The target is O-acetylhomoserine aminocarboxypropyltransferase from bacteria; the sequence used may be a single domain of it.

Target sequence: MPKGQGAILTFGLKGGVEAGKKLIHSVELFSHLANVGDSKSLIIHPASTTHQQLTEEDQLAAGVTPGMIRLSIGTEAIEDILEDLGQAIGKSQE

Starting binder, a 94-residue minibinder: PNEREERIMRRFLKKLDRLARKFKGSRRLRRIPRSIAYIVEAVEEPIEGFRVAAIFVKAIVRNLDFSEEEEEALEEFLEEIEELEEELEEELEQ

The two are predicted to dock like this:
Amino acid sequence: MPKGQGAILTFGLKGGVEAGKKLIHSVELFSHLANVGDSKSLIIHPASTTHQQLTEEDQLAAGVTPGMIRLSIGTEAIEDILEDLGQAIGKSQE
Amino acid sequence: PNEREERIMRRFLKKLDRLARKFKGSRRLRRIPRSIAYIVEAVEEPIEGFRVAAIFVKAIVRNLDFSEEEEEALEEFLEEIEELEEELEEELEQ
């Protein structure tokens, strides 16, 4: 049960690795760093970060798709989180 | 894309447009449907997109002050999303 942490979400972004990279580089509110017990929203694109060294085939075997995004929602104002995610997703699809 | 998923997506976008029209007079709330649309349209699997949207709508309802009328519209929209998600789940079990 989350206490002081928001939902942890995973979804596949259209546009593969490049869209995922663009998404995480376009967010302004989200942190790319994991923080223990903190209030910050986090966003990670495993294929271009934690799993960057693996081939696409090995990434898939590990359960990492090219567009996979993992995020957790912190305690920031929810409308700001949503707006930041929406604008970054919009840029990722240009 | 199969015909049923396309119909479900069209129904989702129609409901989102209705919500947007109800909120167009609210500077804060009118941004919500736009951001949700960006998210859902950019996610590879519609069911994942609907799930993400539902989580954000639940968080919004719990964390923001709304008029009774606005809150009812958001909760109705949430129920509609969950119905569409359930329809997609039933199709995928085929």

Nothing here was measured in a laboratory: the structures are computed, and each effect was called from a structure prediction model's own rating of the interface.

The first round made two replacements in the starting design, which served as the first parent sequence: Y38N in helix 2 and N63R near the end of helix 3. For the binder carrying Y38N and N63R, the association with the target is predicted to be favored over the parent sequence. Binder Y38 had rested against target G86, whereas N38 used its side chain to hydrogen-bond the backbone of G86. Binder N63 had come only loosely near I78; R63 packed against I78 and hydrogen-bonded the backbone of G74. Nearby, binder L64 lost its contact with E79. The longer arginine probably reached target surface that asparagine could not, but the two changes were not separated. Both were carried forward.

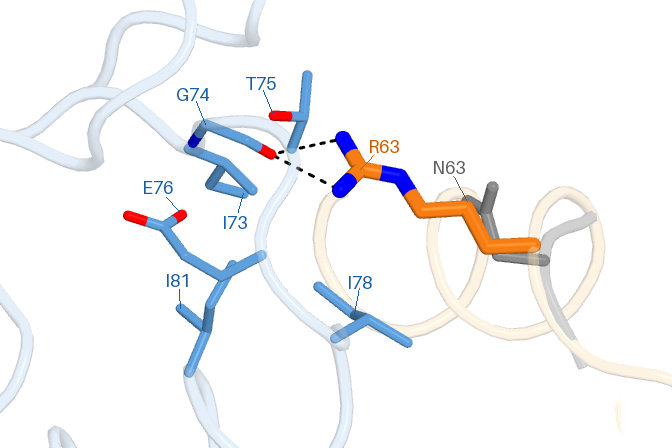
Close-up of N63R, with the old side chain in gray, the new one in orange and target residues I73, G74, T75, E76, I78 and I81 in blue. In every panel, a dashed line is a polar contact in that particular model; only those that persist from model to model count as bonds in the text.

The second round combined N38Y, which restored the original tyrosine, with F56V in helix 3. Against the parent sequence, N38Y plus F56V likely loses on binding, and by a large predicted margin. Y38 packed on G86 again but gave up the side-chain hydrogen bond to that residue's backbone. F56 had been buried among target I73, I78, I81, L82 and L85; V56 kept only L82. Binder A59 and I60 also lost their contacts with I78. A likely reason is that valine is too small to fill the greasy space the phenyl ring had occupied, although the change at 38 may have contributed. The parent sequence stayed as it was.

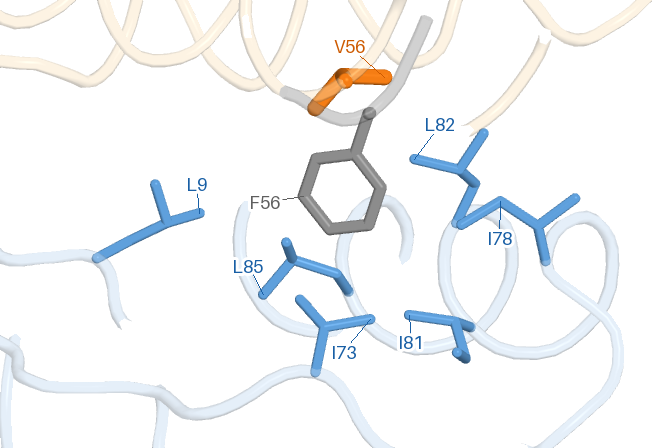
Close-up of F56V, with target residues L9, I73, I78, I81, L82 and L85 drawn.

The third round placed I32V and E41A in helix 2. When you put I32V and E41A into the binder, affinity for the target is predicted to hold at about the same level. V32 still packed on target L82, as I32 had. Position 41 meets target K14 through the binder's backbone, and that hydrogen bond remained with alanine. The result probably reflects how little the contacts changed: valine is still greasy, and the bond at 41 does not depend on the side chain. Neither replacement was kept.

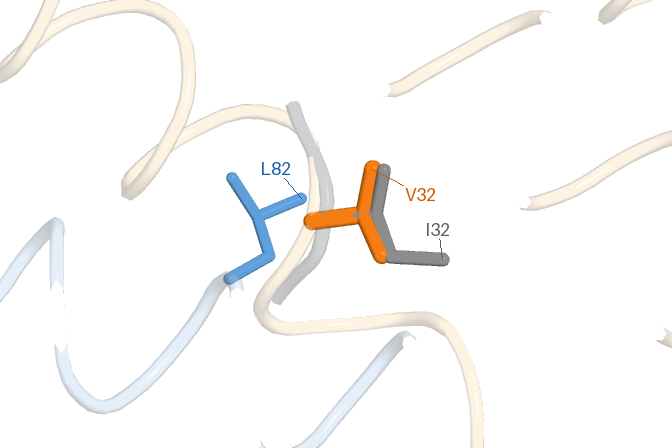
Close-up of I32V, with target residue L82 drawn.

The fourth round tested N38Q in helix 2 with E48R in helix 3. Evaluated N38Q and E48R. This binder is predicted to bind about as strongly as the parent sequence. Q38 packed on target G86 without the hydrogen bond that N38 had made to its backbone. R48 likewise kept the packing of E48 on F11 but lost the side-chain hydrogen bond to the backbone of G12. Binder E44 gained a contact with L13. Two polar contacts were thus lost at no clear predicted cost, which suggests that neither is strictly required. The parent sequence was unchanged.

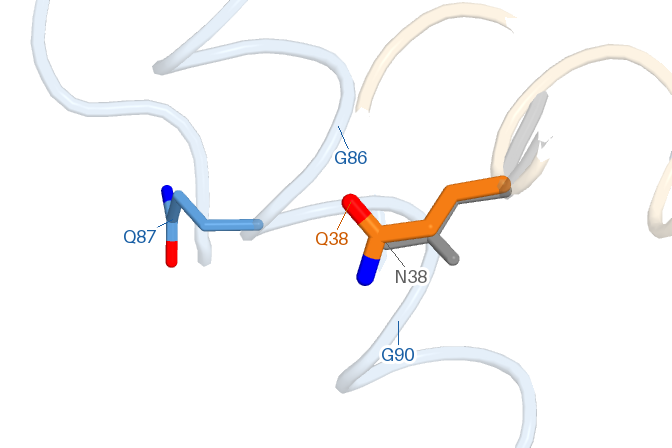
Close-up of N38Q, with target residues G86, Q87 and G90 drawn.

The fifth round paired E41K, at the end of helix 2, with V43I in the loop that follows. For the binder carrying E41K and V43I, the association with the target is predicted to be favored over the parent sequence. K41 kept the backbone hydrogen bond to target K14. I43 packed on F11, as V43 had. Elsewhere, binder R63 gained a hydrogen bond to the backbone of E76, while E48 lost its packing on F11 and F56 its contact with I81. Isoleucine's slightly larger greasy side chain may suit the aromatic ring of F11 better, but the round does not show which change mattered. Both were carried forward.

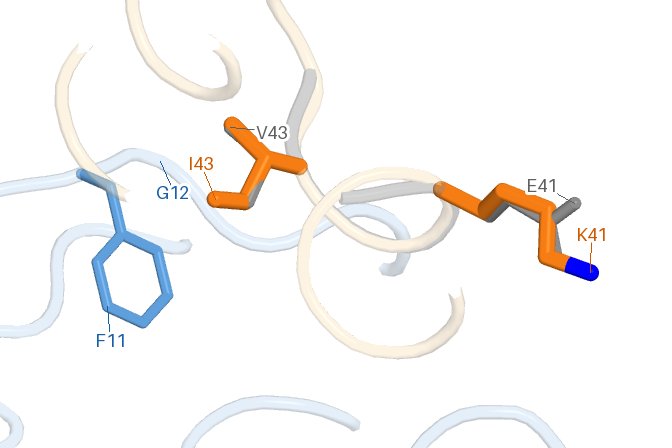
Close-up of V43I and E41K, with target residues F11 and G12 drawn.

The sixth round combined I43N in the loop with E48M in helix 3. Against the parent sequence, I43N plus E48M likely loses on binding, again by a large predicted margin. N43 still touched target F11. E48 had hydrogen-bonded the backbone of G12 through its side chain; M48 lost that bond and came only loosely near T10. Binder S35 and N38 gained hydrogen bonds to the backbones of L82 and G86, while R63 lost its bond to the backbone of G74. A plausible contributor is the swap of a greasy side chain for a polar one against aromatic F11. The parent sequence stayed in place.

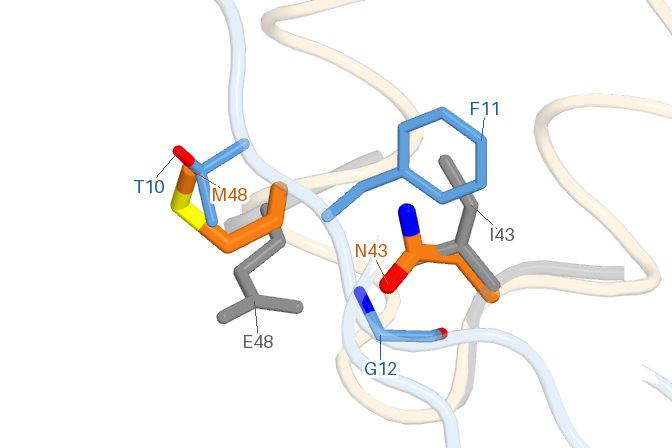
Close-up of I43N and E48M, with target residues T10, F11 and G12 drawn.

The seventh round made three replacements: A37R and A42G in helix 2, and I60L in helix 3. When you put A37R, A42G and I60L into the binder, affinity for the target is predicted to rise. Position 37 had no steady target contact before or after. G42 kept both backbone hydrogen bonding with target K14 and the helix end's place beside it, but lost the packing of A42 on Q93. I60 had packed on I78 and L82, whereas L60 packed on E79. Binder N38 regained its hydrogen bond to the backbone of G86, and I36 gained a contact with L82. These mixed gains and losses do not identify the source of the improvement. All three were carried forward.

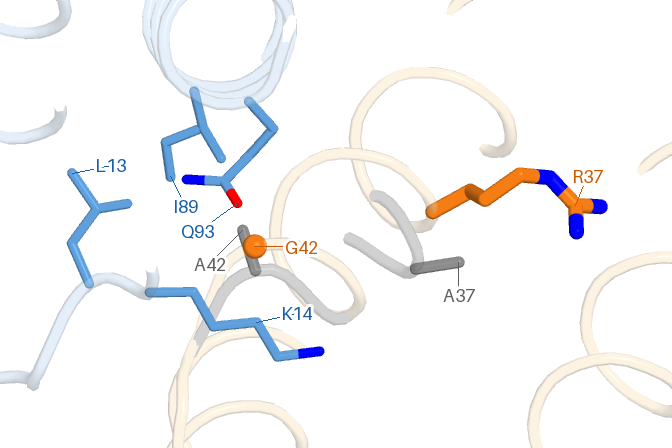
Close-up of A42G and A37R, with target residues L13, K14, I89 and Q93 drawn.

The eighth round returned alanine to position 42 with G42A and added V52P in helix 3. Evaluated G42A and V52P. This binder is predicted to bind far more weakly than the parent sequence. A42 kept the backbone hydrogen bonding with target K14 and recovered its packing on Q93, and P52 still touched L9. Binder R28 even gained a salt bridge with E79, though N38 lost its contacts with G86. The likeliest explanation is the proline, which tends to disrupt a helix, and helix 3 carries much of the interface. The parent sequence was retained.

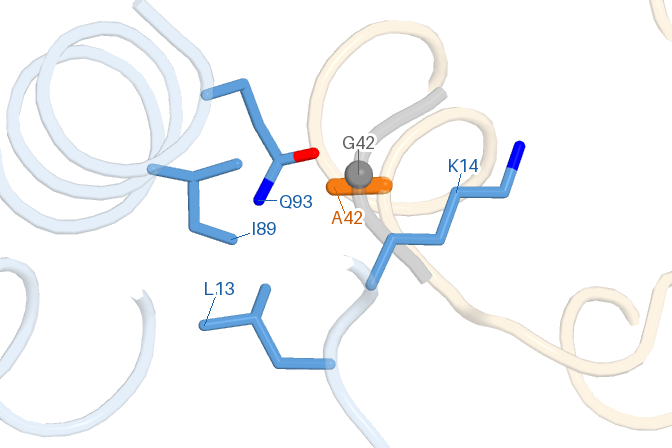
Close-up of G42A, with target residues L13, K14, I89 and Q93 drawn.

The ninth round introduced G42E, I43L and E48I together. For the binder carrying G42E, I43L and E48I, the association with the target is predicted to be strongly disfavored relative to the parent sequence. E42 kept the backbone hydrogen bonding with target K14 and added packing on I89 and Q93. L43 touched L13 as well as F11. I48 stayed against F11 but lost E48's side-chain hydrogen bond to the backbone of G12. Several contacts were gained and few lost, so the contacts do not account for the result, and no single replacement can be blamed. None was kept.

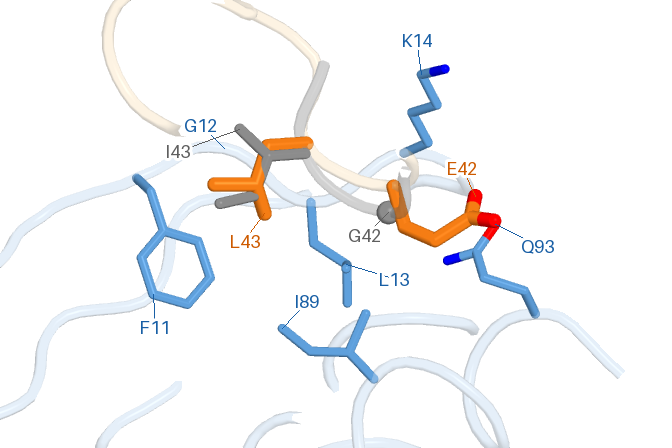
Close-up of G42E and I43L, with target residues F11, G12, L13, K14, I89 and Q93 drawn.

The tenth round combined I43V in the loop with F56N and L60V in helix 3. Against the parent sequence, I43V, F56N and L60V together likely lose on binding, by a large predicted margin. V43 still packed on target F11, and V60 moved from E79 to I78. At position 56, contacts with I73, I78, I81, L82 and L85 shrank to L82 alone. A small polar asparagine is probably a poor substitute for an aromatic ring among so many greasy residues, though the other two changes may have added to the loss. The parent sequence did not change.

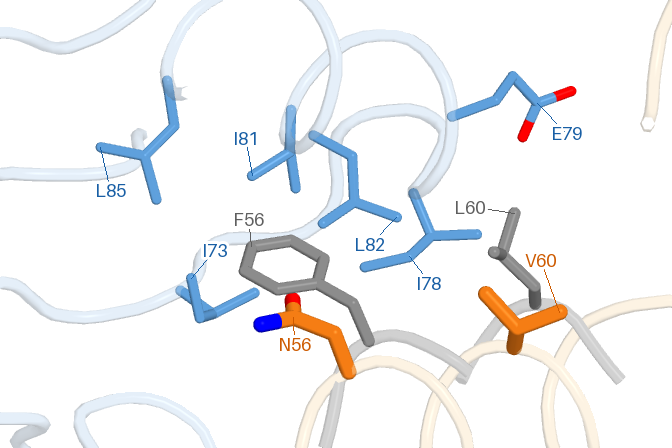
Close-up of F56N and L60V, with target residues I73, I78, E79, I81, L82 and L85 drawn.

The eleventh round placed S35P and N38Y in helix 2 and I43H in the loop. When you put S35P, N38Y and I43H into the binder, affinity for the target is predicted to fall sharply. P35 packed on target L82 and E83, Y38 packed on G86 and G90 without N38's side-chain hydrogen bond, and H43 remained against F11. Binder R28 gained a salt bridge with E79, while I39 lost its contact with G86. Most contacts survived, so a likely factor is proline's tendency to disturb a helix, although the round cannot isolate it. The parent sequence was kept.

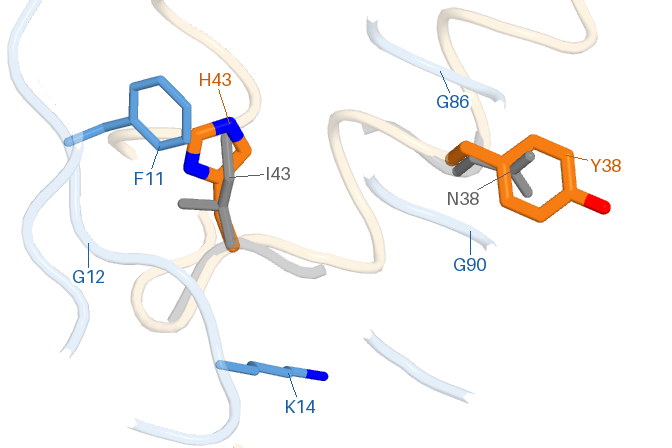
Close-up of N38Y and I43H, with target residues F11, G12, K14, G86 and G90 drawn.

The twelfth round changed two positions far from the interface, with N2S near the start of the chain and E90A in helix 4. Evaluated N2S and E90A. This binder is predicted to bind about as strongly as the parent sequence. Neither position had a steady target contact before or after, which probably explains the small effect. Neither replacement was carried forward.

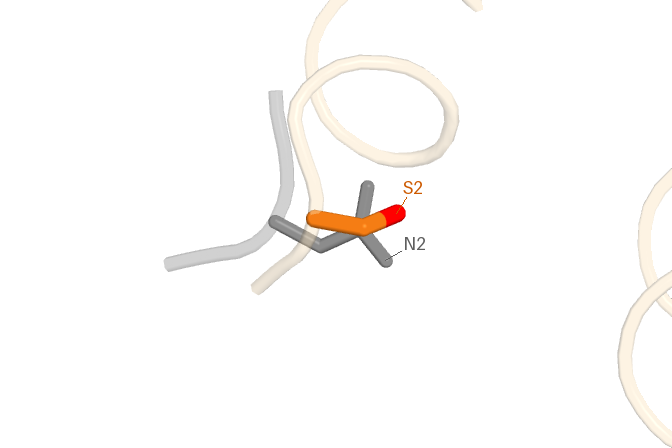
Close-up of N2S, where no target residue is close enough to be drawn.

The thirteenth round tested R31F and I36V in helix 2. For the binder carrying R31F and I36V, the association with the target is predicted to be on par with the parent sequence. R31 had packed on target E83 and formed a salt bridge with it; F31 kept the packing but, having no charge, could not keep the salt bridge. V36 lost I36's contact with L82. Binder I39 and E48 also lost contacts, with G86 and F11 respectively. The salt bridge therefore seems dispensable in this setting. The parent sequence remained.

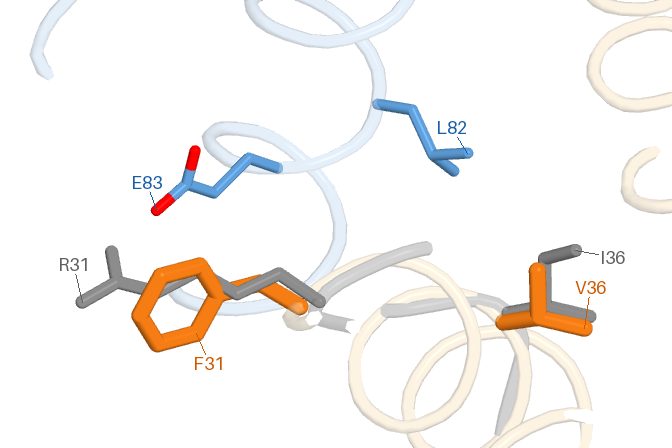
Close-up of R31F and I36V, with target residues L82 and E83 drawn.

The fourteenth round paired F56M with A59Q, both in helix 3. Against the parent sequence, F56M plus A59Q likely ties on binding. M56 touched target I73 and L82 but no longer I78, I81 or L85, and Q59 stayed against I78 as A59 had. Methionine is long and greasy, which may be why it could stand in for phenylalanine here despite making fewer contacts. The parent sequence was left as it was.

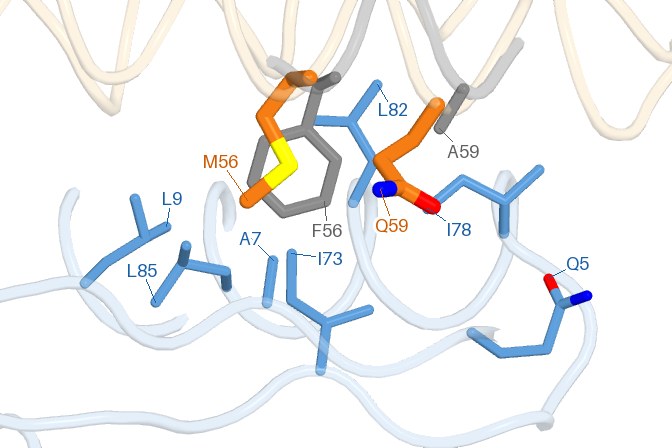
Close-up of F56M and A59Q, with target residues Q5, A7, L9, I73, I78, L82 and L85 drawn.

The fifteenth round combined N38E in helix 2 with V52I in helix 3. When you put N38E and V52I into the binder, affinity for the target is predicted to hold about steady. E38 packed on target G86 but lost both the hydrogen bond to its backbone and the contact with G90. I52 kept L9 and added F11, as might be expected of a slightly larger greasy side chain. Neither replacement was adopted.

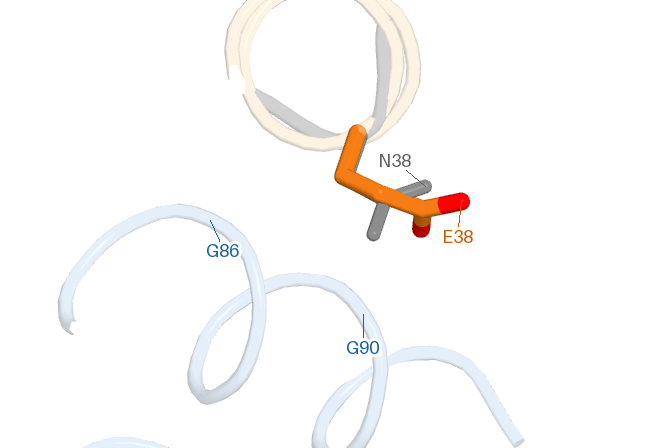
Close-up of N38E, with target residues G86 and G90 drawn.

The sixteenth round joined A53V to R63N, both in helix 3, the second restoring the original asparagine. Evaluated A53V and R63N. This binder is predicted to bind about as strongly as the parent sequence. Position 53 had no steady target contact with either residue. R63 had packed on target I78, while N63 packed on K3 instead. Arginine at 63 therefore does not appear essential in this later background. The parent sequence stood.

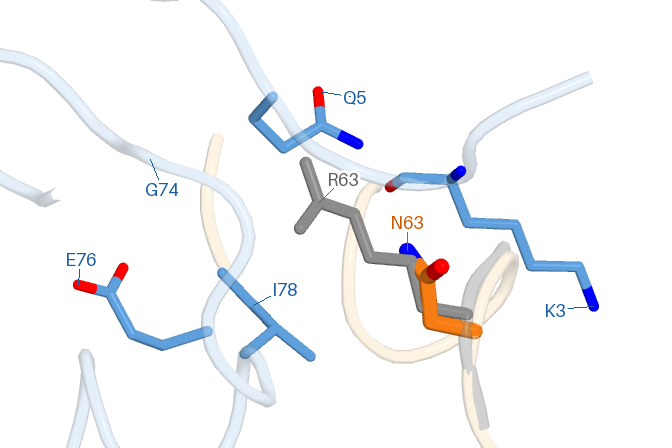
Close-up of R63N, with target residues K3, Q5, G74, E76 and I78 drawn.

The seventeenth round placed S35V and N38V in helix 2. For the binder carrying S35V and N38V, the association with the target is predicted to be on par with the parent sequence. V35 packed on target L82 and E83, where S35 had touched only L82. V38 lost N38's side-chain hydrogen bond to the backbone of G86 and came only loosely near G86, I89 and G90. Binder R63 regained a hydrogen bond to the backbone of E76, while R31 lost its packing on E83. Greasy contact at 35 may have offset the polar loss at 38. Neither replacement was kept.

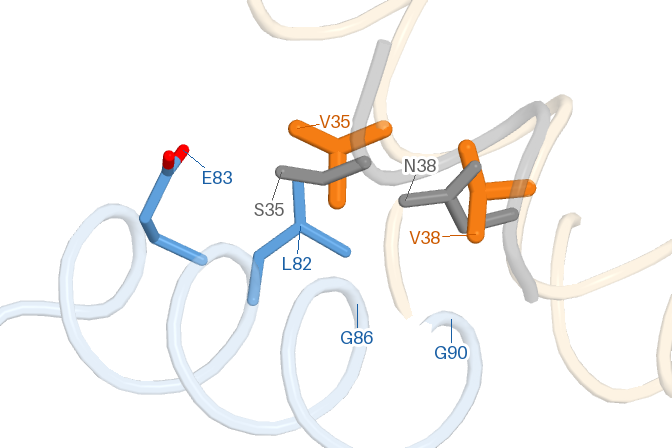
Close-up of S35V and N38V, with target residues L82, E83, G86 and G90 drawn.

The best design overall was thus the parent sequence set in the seventh round. It carries Y38N, N63R, E41K, V43I, A37R, A42G and I60L, and is predicted to bind far better than the starting design.

Final binder: PNEREERIMRRFLKKLDRLARKFKGSRRLRRIPRSIRNIVKGIEEPIEGFRVAAIFVKALVRRLDFSEEEEEALEEFLEEIEELEEELEEELEQ

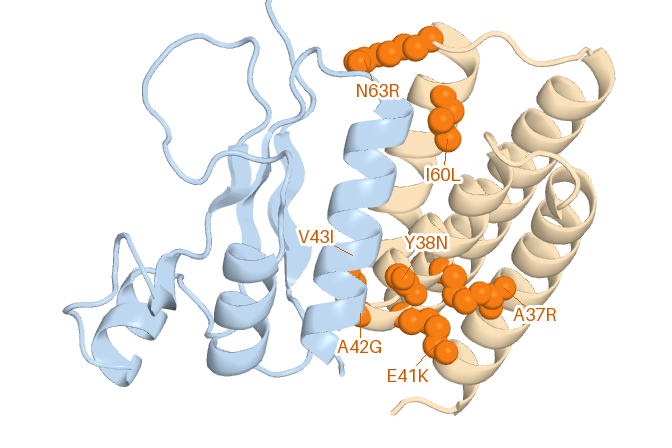
The whole final complex, with the target in pale blue, the binder in pale orange and the side chains that differ from the start as orange spheres.

Taken together, the predictions favor a binder that lays two helices and their connecting loop over a largely greasy target surface. Position 56 is the clearest anchor. It faces target I73, I78, I81, L82 and L85 and favors a large, greasy side chain: phenylalanine served best, methionine appeared tolerable, and both rounds with a small residue there fared far worse, though always alongside other changes. Around it, binder I32, I39, V52 and I55 supply further greasy contacts. Valine was tolerated at 32 and isoleucine at 52, while 39 and 55 were never varied.

At position 43, against target F11, isoleucine is the favored choice. Asparagine, histidine, leucine and valine each appeared there in a round that fared far worse, but never alone. Glycine at 42 also came with an improvement, and both rounds that replaced it fared far worse, again with other changes present. The backbone hydrogen bonds to K14 and G12 around this loop are worth preserving.

Polar side chains look more negotiable. Glutamate at 48 can bond the backbone of G12, yet arginine was tolerated; methionine and isoleucine appeared only in losing combinations. Position 38 accepted asparagine, glutamine, glutamate and valine, while a return to tyrosine occurred only in rounds that lost. The salt bridge from R31 to E83 and the arginine at 63 both seem replaceable.

What the predictions most advise against is shrinking the side chain at 56 and, with less certainty, placing proline within either interface helix or a polar residue at 43.